# An antibody Fv against a DUF4339 domain

The target is the DUF4339 domain-containing protein from Erysipelotrichaceae bacterium.

Target sequence: MDKVWYYMKSDRQKFGPFSDDELVGLIRNGILEGKDFIWMPDLEGWLRIEDTIYSVFIAEEERTEE

Starting Fv, numbered sequentially along each chain: VH: QVQLVESGGGVVQPGRSLRLSCASSGFTFSSYNMHWVRQPPGKGLEWVAFINSDGSRKYYSDSVKGRFTISRDNSKNTVYLQMNSLRAEDTALYYCARESDGEELSFALEYWGQGTLVTVSS VL: EIVLTQSPSSLSASVQDRVTITCRASQVVLEFVAWFQQKPGKAPKLLIYAADKLQSGVPSRFRGSGSGTDFTLTISSLQPEDFATYYCQQVLLKKRTFGGGTKVDIK

This is the structural model for those sequences.
Amino acid sequence: MDKVWYYMKSDRQKFGPFSDDELVGLIRNGILEGKDFIWMPDLEGWLRIEDTIYSVFIAEEERTEE
Amino acid sequence: QVQLVESGGGVVQPGRSLRLSCASSGFTFSSYNMHWVRQPPGKGLEWVAFINSDGSRKYYSDSVKGRFTISRDNSKNTVYLQMNSLRAEDTALYYCARESDGEELSFALEYWGQGTLVTVSS
Amino acid sequence: EIVLTQSPSSLSASVQDRVTITCRASQVVLEFVAWFQQKPGKAPKLLIYAADKLQSGVPSRFRGSGSGTDFTLTISSLQPEDFATYYCQQVLLKKRTFGGGTKVDIK
């Protein structure tokens, strides 16, 4: 299944679409943080990154305080 | 040879505390996320807690949040579960499990110990 | 919390039967479902991850399918060693949840 992601930061501004690989890249690069939200079609609502399996891509040394 | 061995279970009264340990060998422990999963006798599996590889992130089921604490000591290749304010419903066989390294978004619980039994009874 | 409902809770089957077990999630979990087998007195064993991917060392008679909210584990030709309890688990959220289990007994 090809995923089509959108993200939302604390200012509620929405960005997308992104592929799964692009989303993972945004997380690894620190552009998205654990408190930020992601969503794609079929999900009932926005999910906080730190609550999902995608949190494993957060850079540990850059993110340890989040 | 991946090996996980739980210990520290026993019989305790409600309101008391126990600390479980899970000793690991056969892999680079500091590279893996770890979980606790429990199973009441004759019942199904219930996820309990998660800790990431460096210990900076921890998550708990709602049933144990505020009472249980997961921790790890990477120098001893050991994950712990501190269980405070124990209740009768905490009676279960407690397993530790190693999460896969996340290749192909698997994140599955590939390896499990044999479990340690905790019985909470008055 | 994501609740997983397994059906049936138990079933009886004969060797070489085709067995189908379902798992329904209370909300969409994409493909992030794993399946486990557990025999009495033993730890669970991973069978399927990411809904349809077979774990190494698991016989090819086991097959997972589904996405979204509806998932299925199929055993194409039940063997004597397959009599066990089976659990699904959602993996989308770090706060994981298991289904209630399906016990497969000999008929």

Every structure and every effect on binding described here is computed, not measured.

## Heavy CDR2, heavy CDR3 and light CDR1

Round 1 makes heavy S56L, heavy Y59S and light F32V in the starting design, which is the template until a better one replaces it. Heavy Ser56 grazes target Glu60, heavy Tyr59 hydrogen-bonds to the backbone of target Glu50, and light Phe32 rests against target Lys3 and Tyr54. The modelled interface deteriorates sharply, leaving no reliable pose. Losing both aromatic rings is a plausible cause.

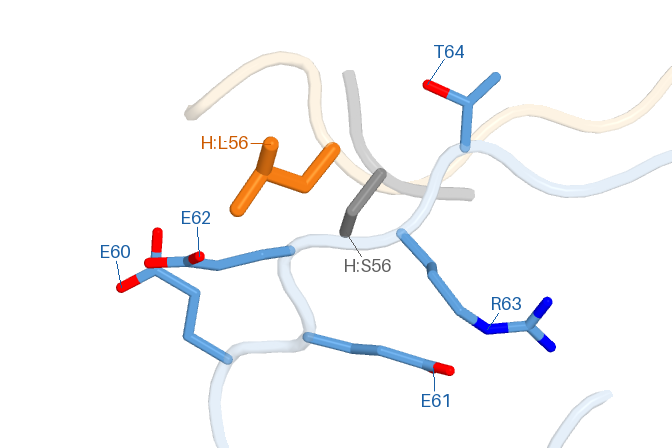
Heavy S56L near target Glu60 to Thr64, with the old side chain gray, the new one orange and target residues blue. The close-ups each come from a single predicted structure, whose polar contacts are dashed; the discussion ignores those that don't recur across predictions.

Round 2 combines heavy S56K, beside target Glu60, with heavy L105G and light E31D. Heavy Leu105 lies on target Phe57, and light Glu31 forms a salt bridge with target Lys3. Computed binding goes down steeply, and the Fv cannot be placed with confidence. Glycine may leave the target's ring uncovered, and the shorter aspartate may not reach the lysine.

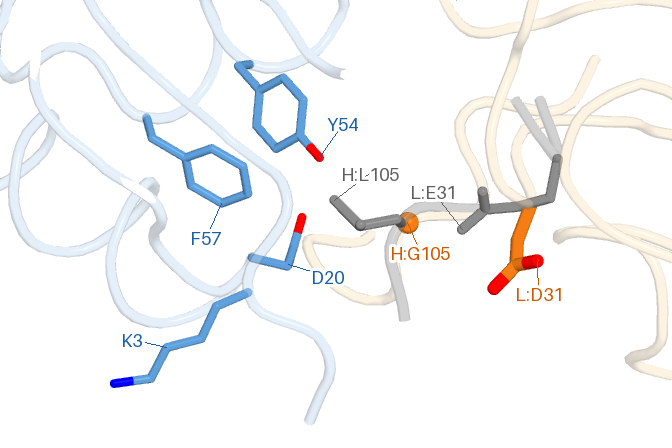
Heavy L105G and light E31D with target Lys3, Asp20, Tyr54 and Phe57.

## Light CDR3 and its neighbours

Round 3 introduces light L30D and L92Y. Light Leu30 sits among target Lys3, Trp5, Met40 and Leu43, while light Leu92 touches target Leu47 and shares a backbone hydrogen bond with target Ile53. The modelled interface deteriorates badly, and no dependable pose emerges. A carboxylate probably suits this largely nonpolar patch poorly, and tyrosine may not fit the leucine's space.

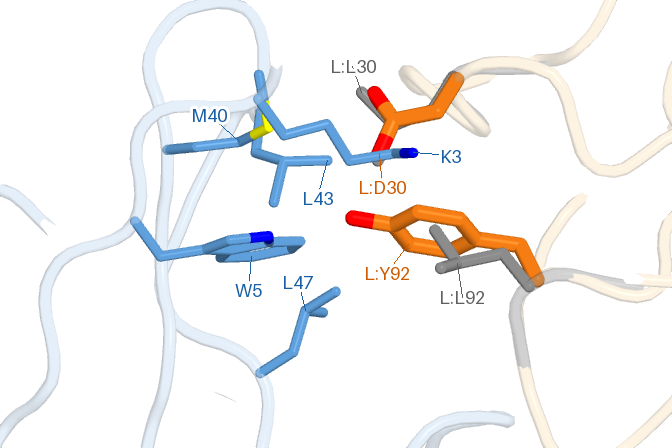
Light L92Y and L30D, overlaid on the template's pose, with target Trp5, Met40, Leu43 and Leu47.

Round 4 tries heavy Y59E with light L92R and K94R. Heavy Tyr59 meets target Glu50, and light Leu92 meets target Leu47. Light Lys94 runs along target Asp51 to Ile53, bonding backbone to backbone with the aspartate. Computed binding goes far down, with no trustworthy pose. The glutamate may repel target Glu50, and light Arg92 would bring charge to a hydrophobic contact.

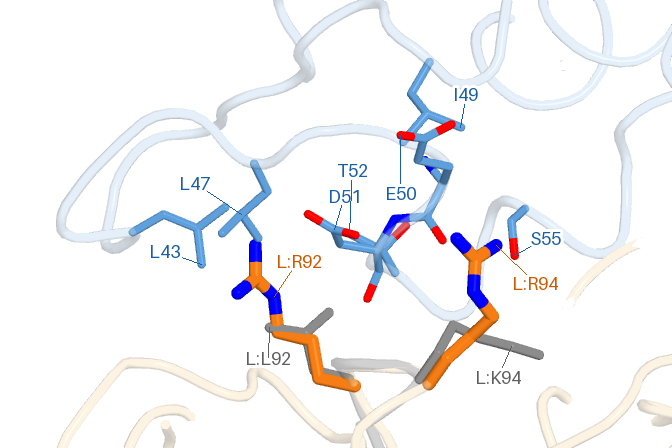
Light K94R and L92R, overlaid on the template's pose, with target Leu47, Glu50, Asp51 and Thr52.

Round 5 brings heavy N52I, heavy E99L and light L92I. Heavy Asn52 hydrogen-bonds to target Glu60, heavy Glu99 skims target Val56, and light Leu92 leans on target Leu47. The modelled interface deteriorates severely, leaving the pose uncertain. Isoleucine's side chain cannot replace the hydrogen bond, and its branching near the backbone may be awkward at light position 92.

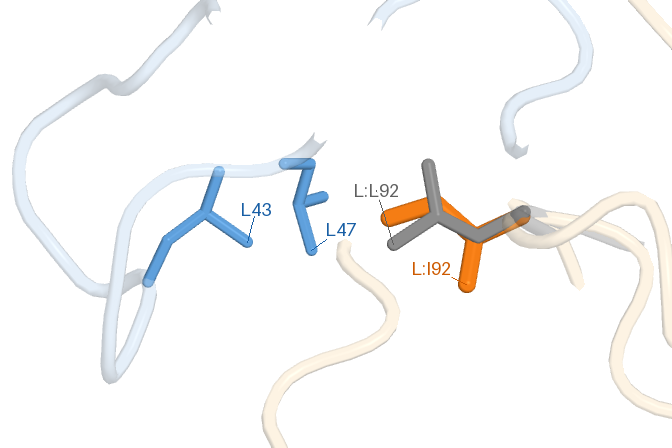
Light L92I, overlaid on the template's pose, with target Leu43 and Leu47.

## Around target Ile53 and Val56

Round 6 makes heavy S56E, heavy F107W and light L93Y. Heavy Ser56 borders target Glu60, heavy Phe107 covers target Ile53, Val56 and Phe57, and light Leu93 touches target Leu47. Computed binding is essentially unchanged, so the template stays. In a shifted pose, tryptophan covers target Ile53, Tyr54 and Phe57, tyrosine keeps target Leu47, and glutamate sits near the like charge of target Glu60. Gains and losses may cancel.

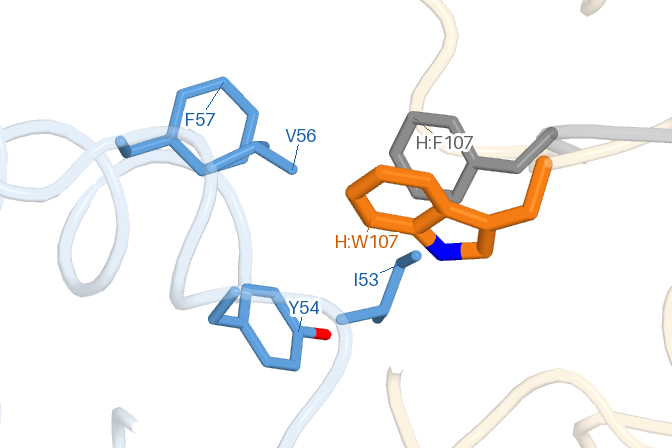
Heavy F107W with target Ile53, Tyr54, Val56 and Phe57, the template overlaid on the variant's pose.

Round 7 substitutes light V28S, F32A and L93V. Light Val28 contacts target Asp42, light Phe32 contacts target Lys3 and Tyr54, and light Leu93 contacts target Leu47. Computed binding goes down heavily, and the model finds no convincing placement. Each replacement is smaller, suggesting that too much packing surface disappears at once.

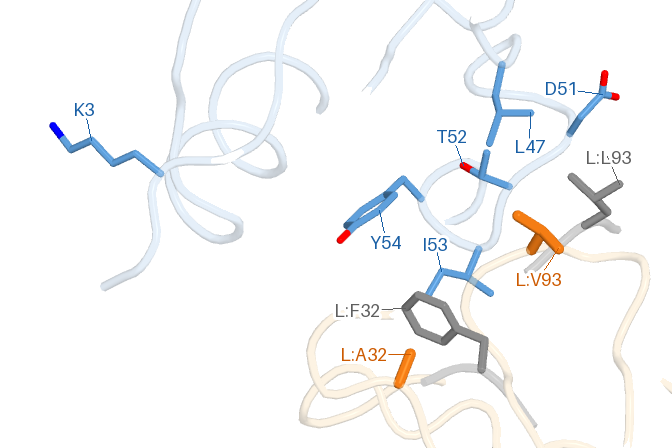
Light L93V and F32A with target Lys3, Leu47, Ile53 and Tyr54.

Round 8 pairs heavy N52R with light K94I. The asparagine hydrogen-bonds to target Glu60, and the lysine lies along target Asp51 to Ile53. The modelled interface improves greatly, and both substitutions enter the template. Heavy Arg52 presses against target Val56 and hydrogen-bonds to the backbone of target Ile58, while heavy Phe50 also reaches target Val56. Light Ile94 keeps the backbone bond to target Asp51 and the contact with target Ile53. Arginine's reach and isoleucine's nonpolar surface could each contribute, but their effects are not separated.

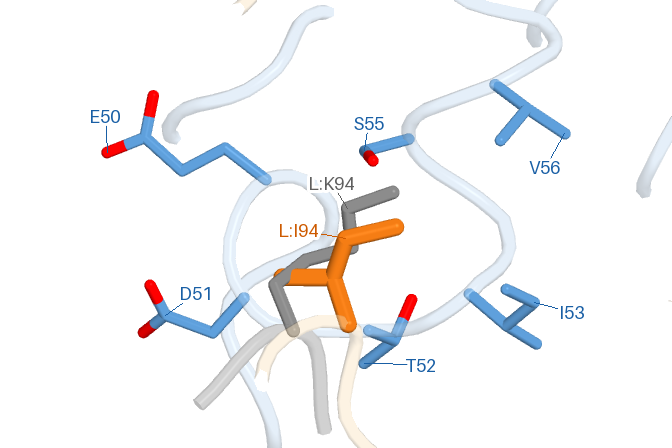
Light K94I with target Asp51, Thr52 and Ile53.

Round 9 applies light D52L, L92A and R96D to the new template. Light Asp52 has no stable partner on the target, light Leu92 lies against target Leu47, and light Arg96 brushes target Ile53. The modelled interface deteriorates markedly, with no credible pose. Alanine is probably too short to reach target Leu47, and the charge reversal may be unwelcome near an acidic target.

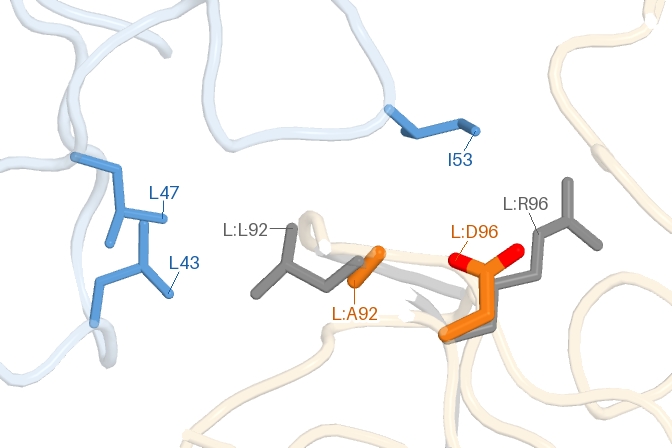
Light L92A and R96D, overlaid on the template's pose, with target Leu43, Leu47 and Ile53.

## Heavy CDR2 and light CDR1 at the flanks

Round 10 tests heavy R57W and light V28N. Heavy Arg57 touches target Ile58 and forms a salt bridge with target Glu60, though close to target Arg63. Light Val28 spans target Asp42 to Glu44. Computed binding goes down sharply. Tryptophan contacts target Glu50, Ile58 and Arg63, asparagine misses target Glu44, and heavy Phe50 leaves target Val56. The added bulk apparently cannot make up for the lost salt bridge and packing.

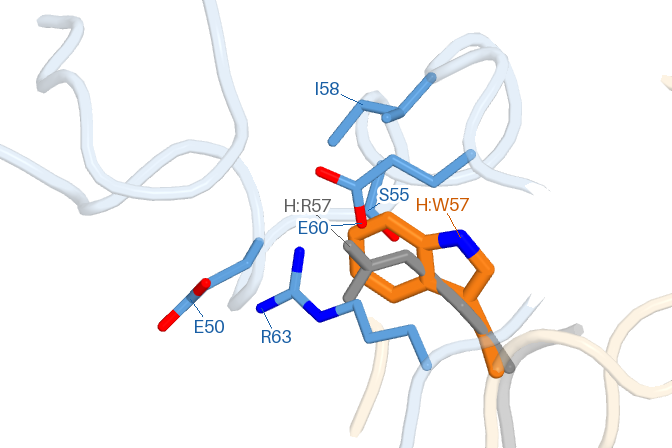
Heavy R57W with target Glu50, Ile58, Glu60 and Arg63.

Round 11 makes heavy R52V and light V28R, where arginine engages target Val56 and Ile58 and valine lies on target Asp42 to Glu44. The modelled interface deteriorates greatly, and the pose becomes unreliable. Valine's side chain cannot hydrogen-bond to the target backbone, and arginine may fit light position 28 poorly despite the acidic neighbours.

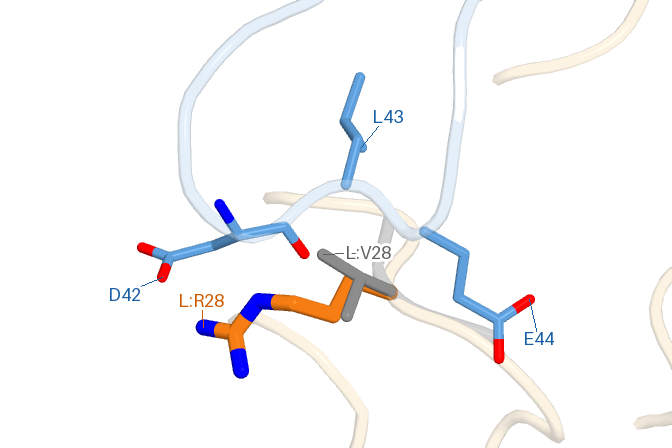
Light V28R with target Asp42, Leu43 and Glu44.

Round 12 combines heavy R52E, heavy L105F and light E31Y. Heavy Arg52 holds target Val56 and Ile58, heavy Leu105 touches target Asp20 and Phe57, and light Glu31 pairs with target Lys3. Computed binding goes down. The pose shifts, with phenylalanine on target Val24 and Phe57 and tyrosine hydrogen-bonded to target Asp20. Heavy Glu52 finds no lasting contact and heavy Arg57 loses its salt bridge, which probably outweighs these gains.

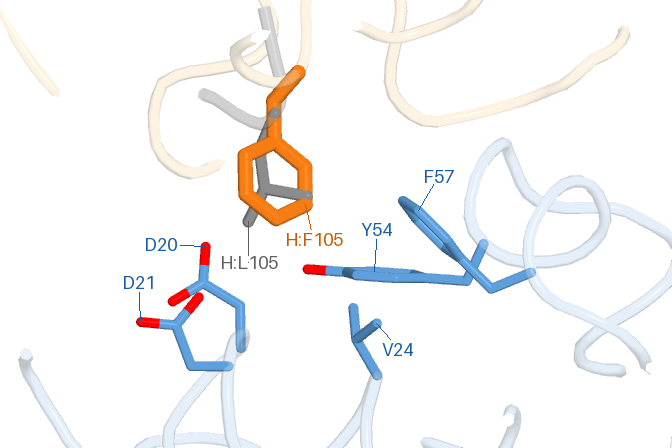
Heavy L105F with target Asp20, Val24 and Phe57, the template overlaid on the variant's pose.

## Heavy CDR3 and the surrounding loops

Round 13 introduces heavy G102I, heavy L109F and light D52S. Heavy Gly102 only grazes target Phe57, and the other two residues make no consistent target contact. The modelled interface improves, and all three substitutions are carried forward. Heavy Ile102 covers target Val56 and Phe57, while the other replacements remain out of contact. That hydrophobic packing is the likeliest explanation, though indirect effects are possible. Light Glu31 and Phe32 both release target Lys3, suggesting that this contact is dispensable here.

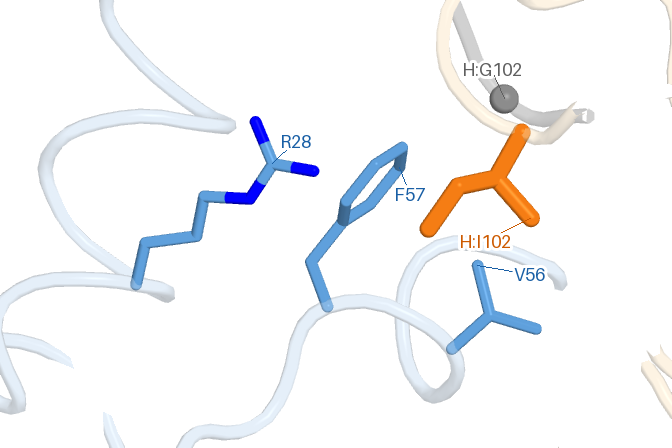
Heavy G102I with target Arg28, Val56 and Phe57.

Round 14 tries heavy S56Q and light L30F. The serine skims target Glu60 to Thr64, and the leucine nestles against target Trp5, Met40 and Leu43. Computed binding holds about level, and the template is kept. Glutamine settles on target Glu60, while phenylalanine retains target Met40 and Leu43 but misses Trp5. Light Val28 also loses some packing, so the changes may offset each other.

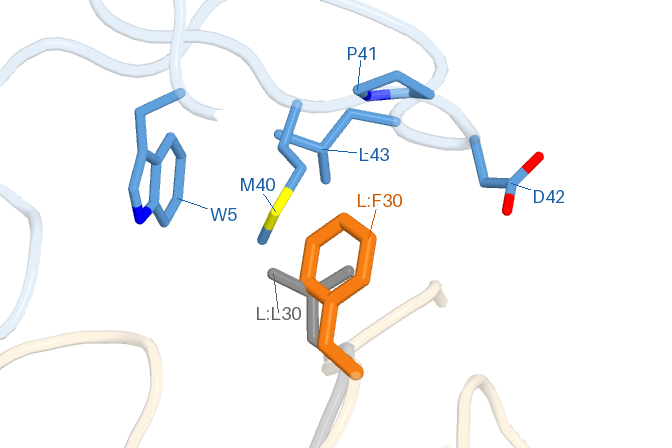
Light L30F with target Trp5, Met40 and Leu43.

Round 15 makes heavy L105I and light L93E. Heavy Leu105 rests on target Phe57, and light Leu93 brushes target Asp51 to Ile53. Computed binding goes down a long way. The Fv adopts a different pose, with isoleucine against target Phe18, Glu22 and Leu26 and glutamate in a salt bridge with target Arg28. Repulsion near target Asp51 may disfavor the original placement.

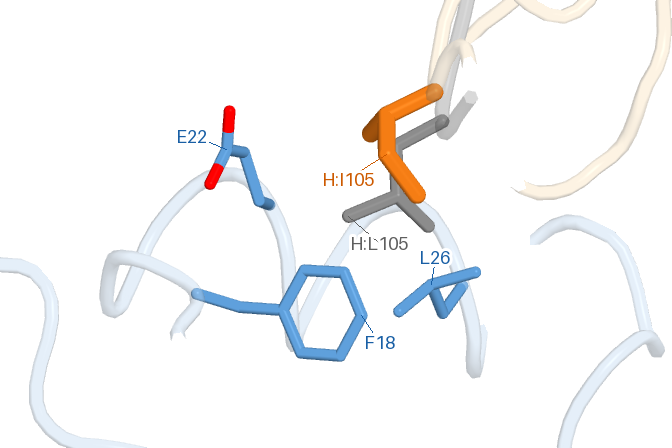
Heavy L105I with target Phe18, Glu22 and Leu26, the template overlaid on the variant's pose.

Round 16 substitutes heavy S56Y, heavy I102F and light E31W. Heavy Ser56 lies loosely by target Glu60 to Thr64, heavy Ile102 covers target Val56 and Phe57, and light Glu31 now lacks a regular target partner. The modelled interface stays much the same, and none is adopted. Tyrosine reaches target Glu61 and Arg63, and tryptophan reaches target Met40, but phenylalanine keeps only target Phe57. The rings seem to trade one contact for another.

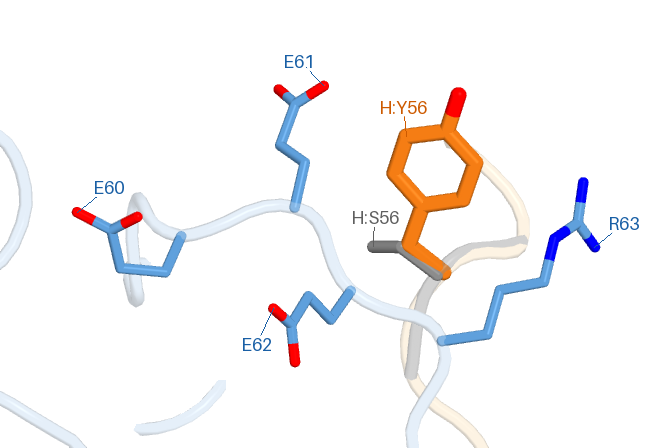
Heavy S56Y with target Glu60 to Arg63.

Round 17 brings heavy I102V, heavy L105Q and light L93F. Heavy Ile102 sits on target Val56 and Phe57, heavy Leu105 shares that ring, and light Leu93 skims target Asp51 to Ile53. Computed binding goes up, and all three join the template. Valine preserves the isoleucine's contacts, glutamine hydrogen-bonds to target Asp21, and phenylalanine reaches target Leu47. With target Phe57 covered by its neighbours, heavy position 105 may be free to take a polar role, although no substitution can be credited alone.

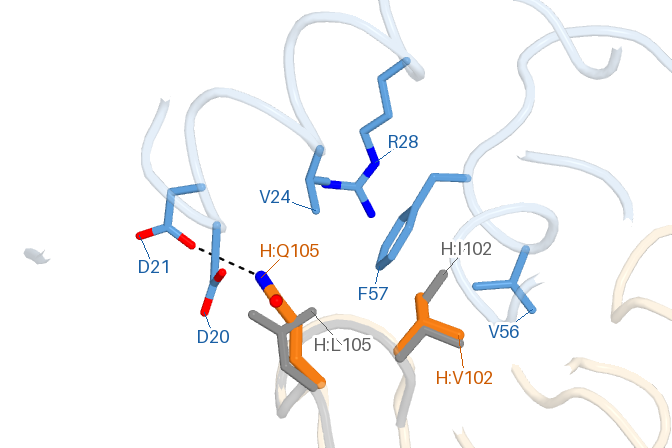
Heavy L105Q and I102V with target Asp21, Val24, Val56 and Phe57.

## The whole interface

The best design comes from round 17 and has far better predicted binding than the start. It carries heavy N52R, G102V, L105Q and L109F with light D52S, L93F and K94I.

Its sequence: VH: QVQLVESGGGVVQPGRSLRLSCASSGFTFSSYNMHWVRQPPGKGLEWVAFIRSDGSRKYYSDSVKGRFTISRDNSKNTVYLQMNSLRAEDTALYYCARESDVEEQSFAFEYWGQGTLVTVSS VL: EIVLTQSPSSLSASVQDRVTITCRASQVVLEFVAWFQQKPGKAPKLLIYAASKLQSGVPSRFRGSGSGTDFTLTISSLQPEDFATYYCQQVLFIKRTFGGGTKVDIK

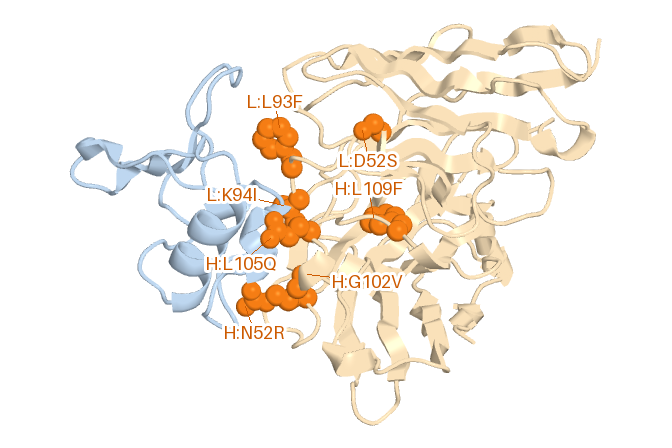
The final complex, with the target pale blue, the binder pale orange and side chains that differ from the start as orange spheres.

The predictions favor nonpolar cover for target Ile53, Tyr54, Val56 and Phe57, supplied by aromatic rings at heavy 50, heavy 107 and light 32 and by valine or isoleucine at heavy 102. Alongside, light Val28, Leu30, Leu92 and Phe93 cover the patch formed by target Trp5, Met40, Leu43 and Leu47.

Although the target is acidic, much of the favored polar recognition involves its backbone, through heavy Arg52, heavy Tyr59 and the main chain of light Leu92 and Ile94. Heavy Gln105 and Glu103 add side-chain pairing with target Asp21 and Arg28, respectively, and heavy Arg57 lies against target Ile58. Heavy 56 appears tolerant of varied side chains.

The predictions disfavor variants that shrink light Phe32, put acids at light 30 or 93, or replace light Val28, light Leu92, heavy Arg52, heavy Arg57 or heavy Tyr59. Each warning rests on substitutions made in combination, but together they favor keeping the hydrophobic contacts and backbone hydrogen bonds intact while extending the packing around target Val56 and Phe57.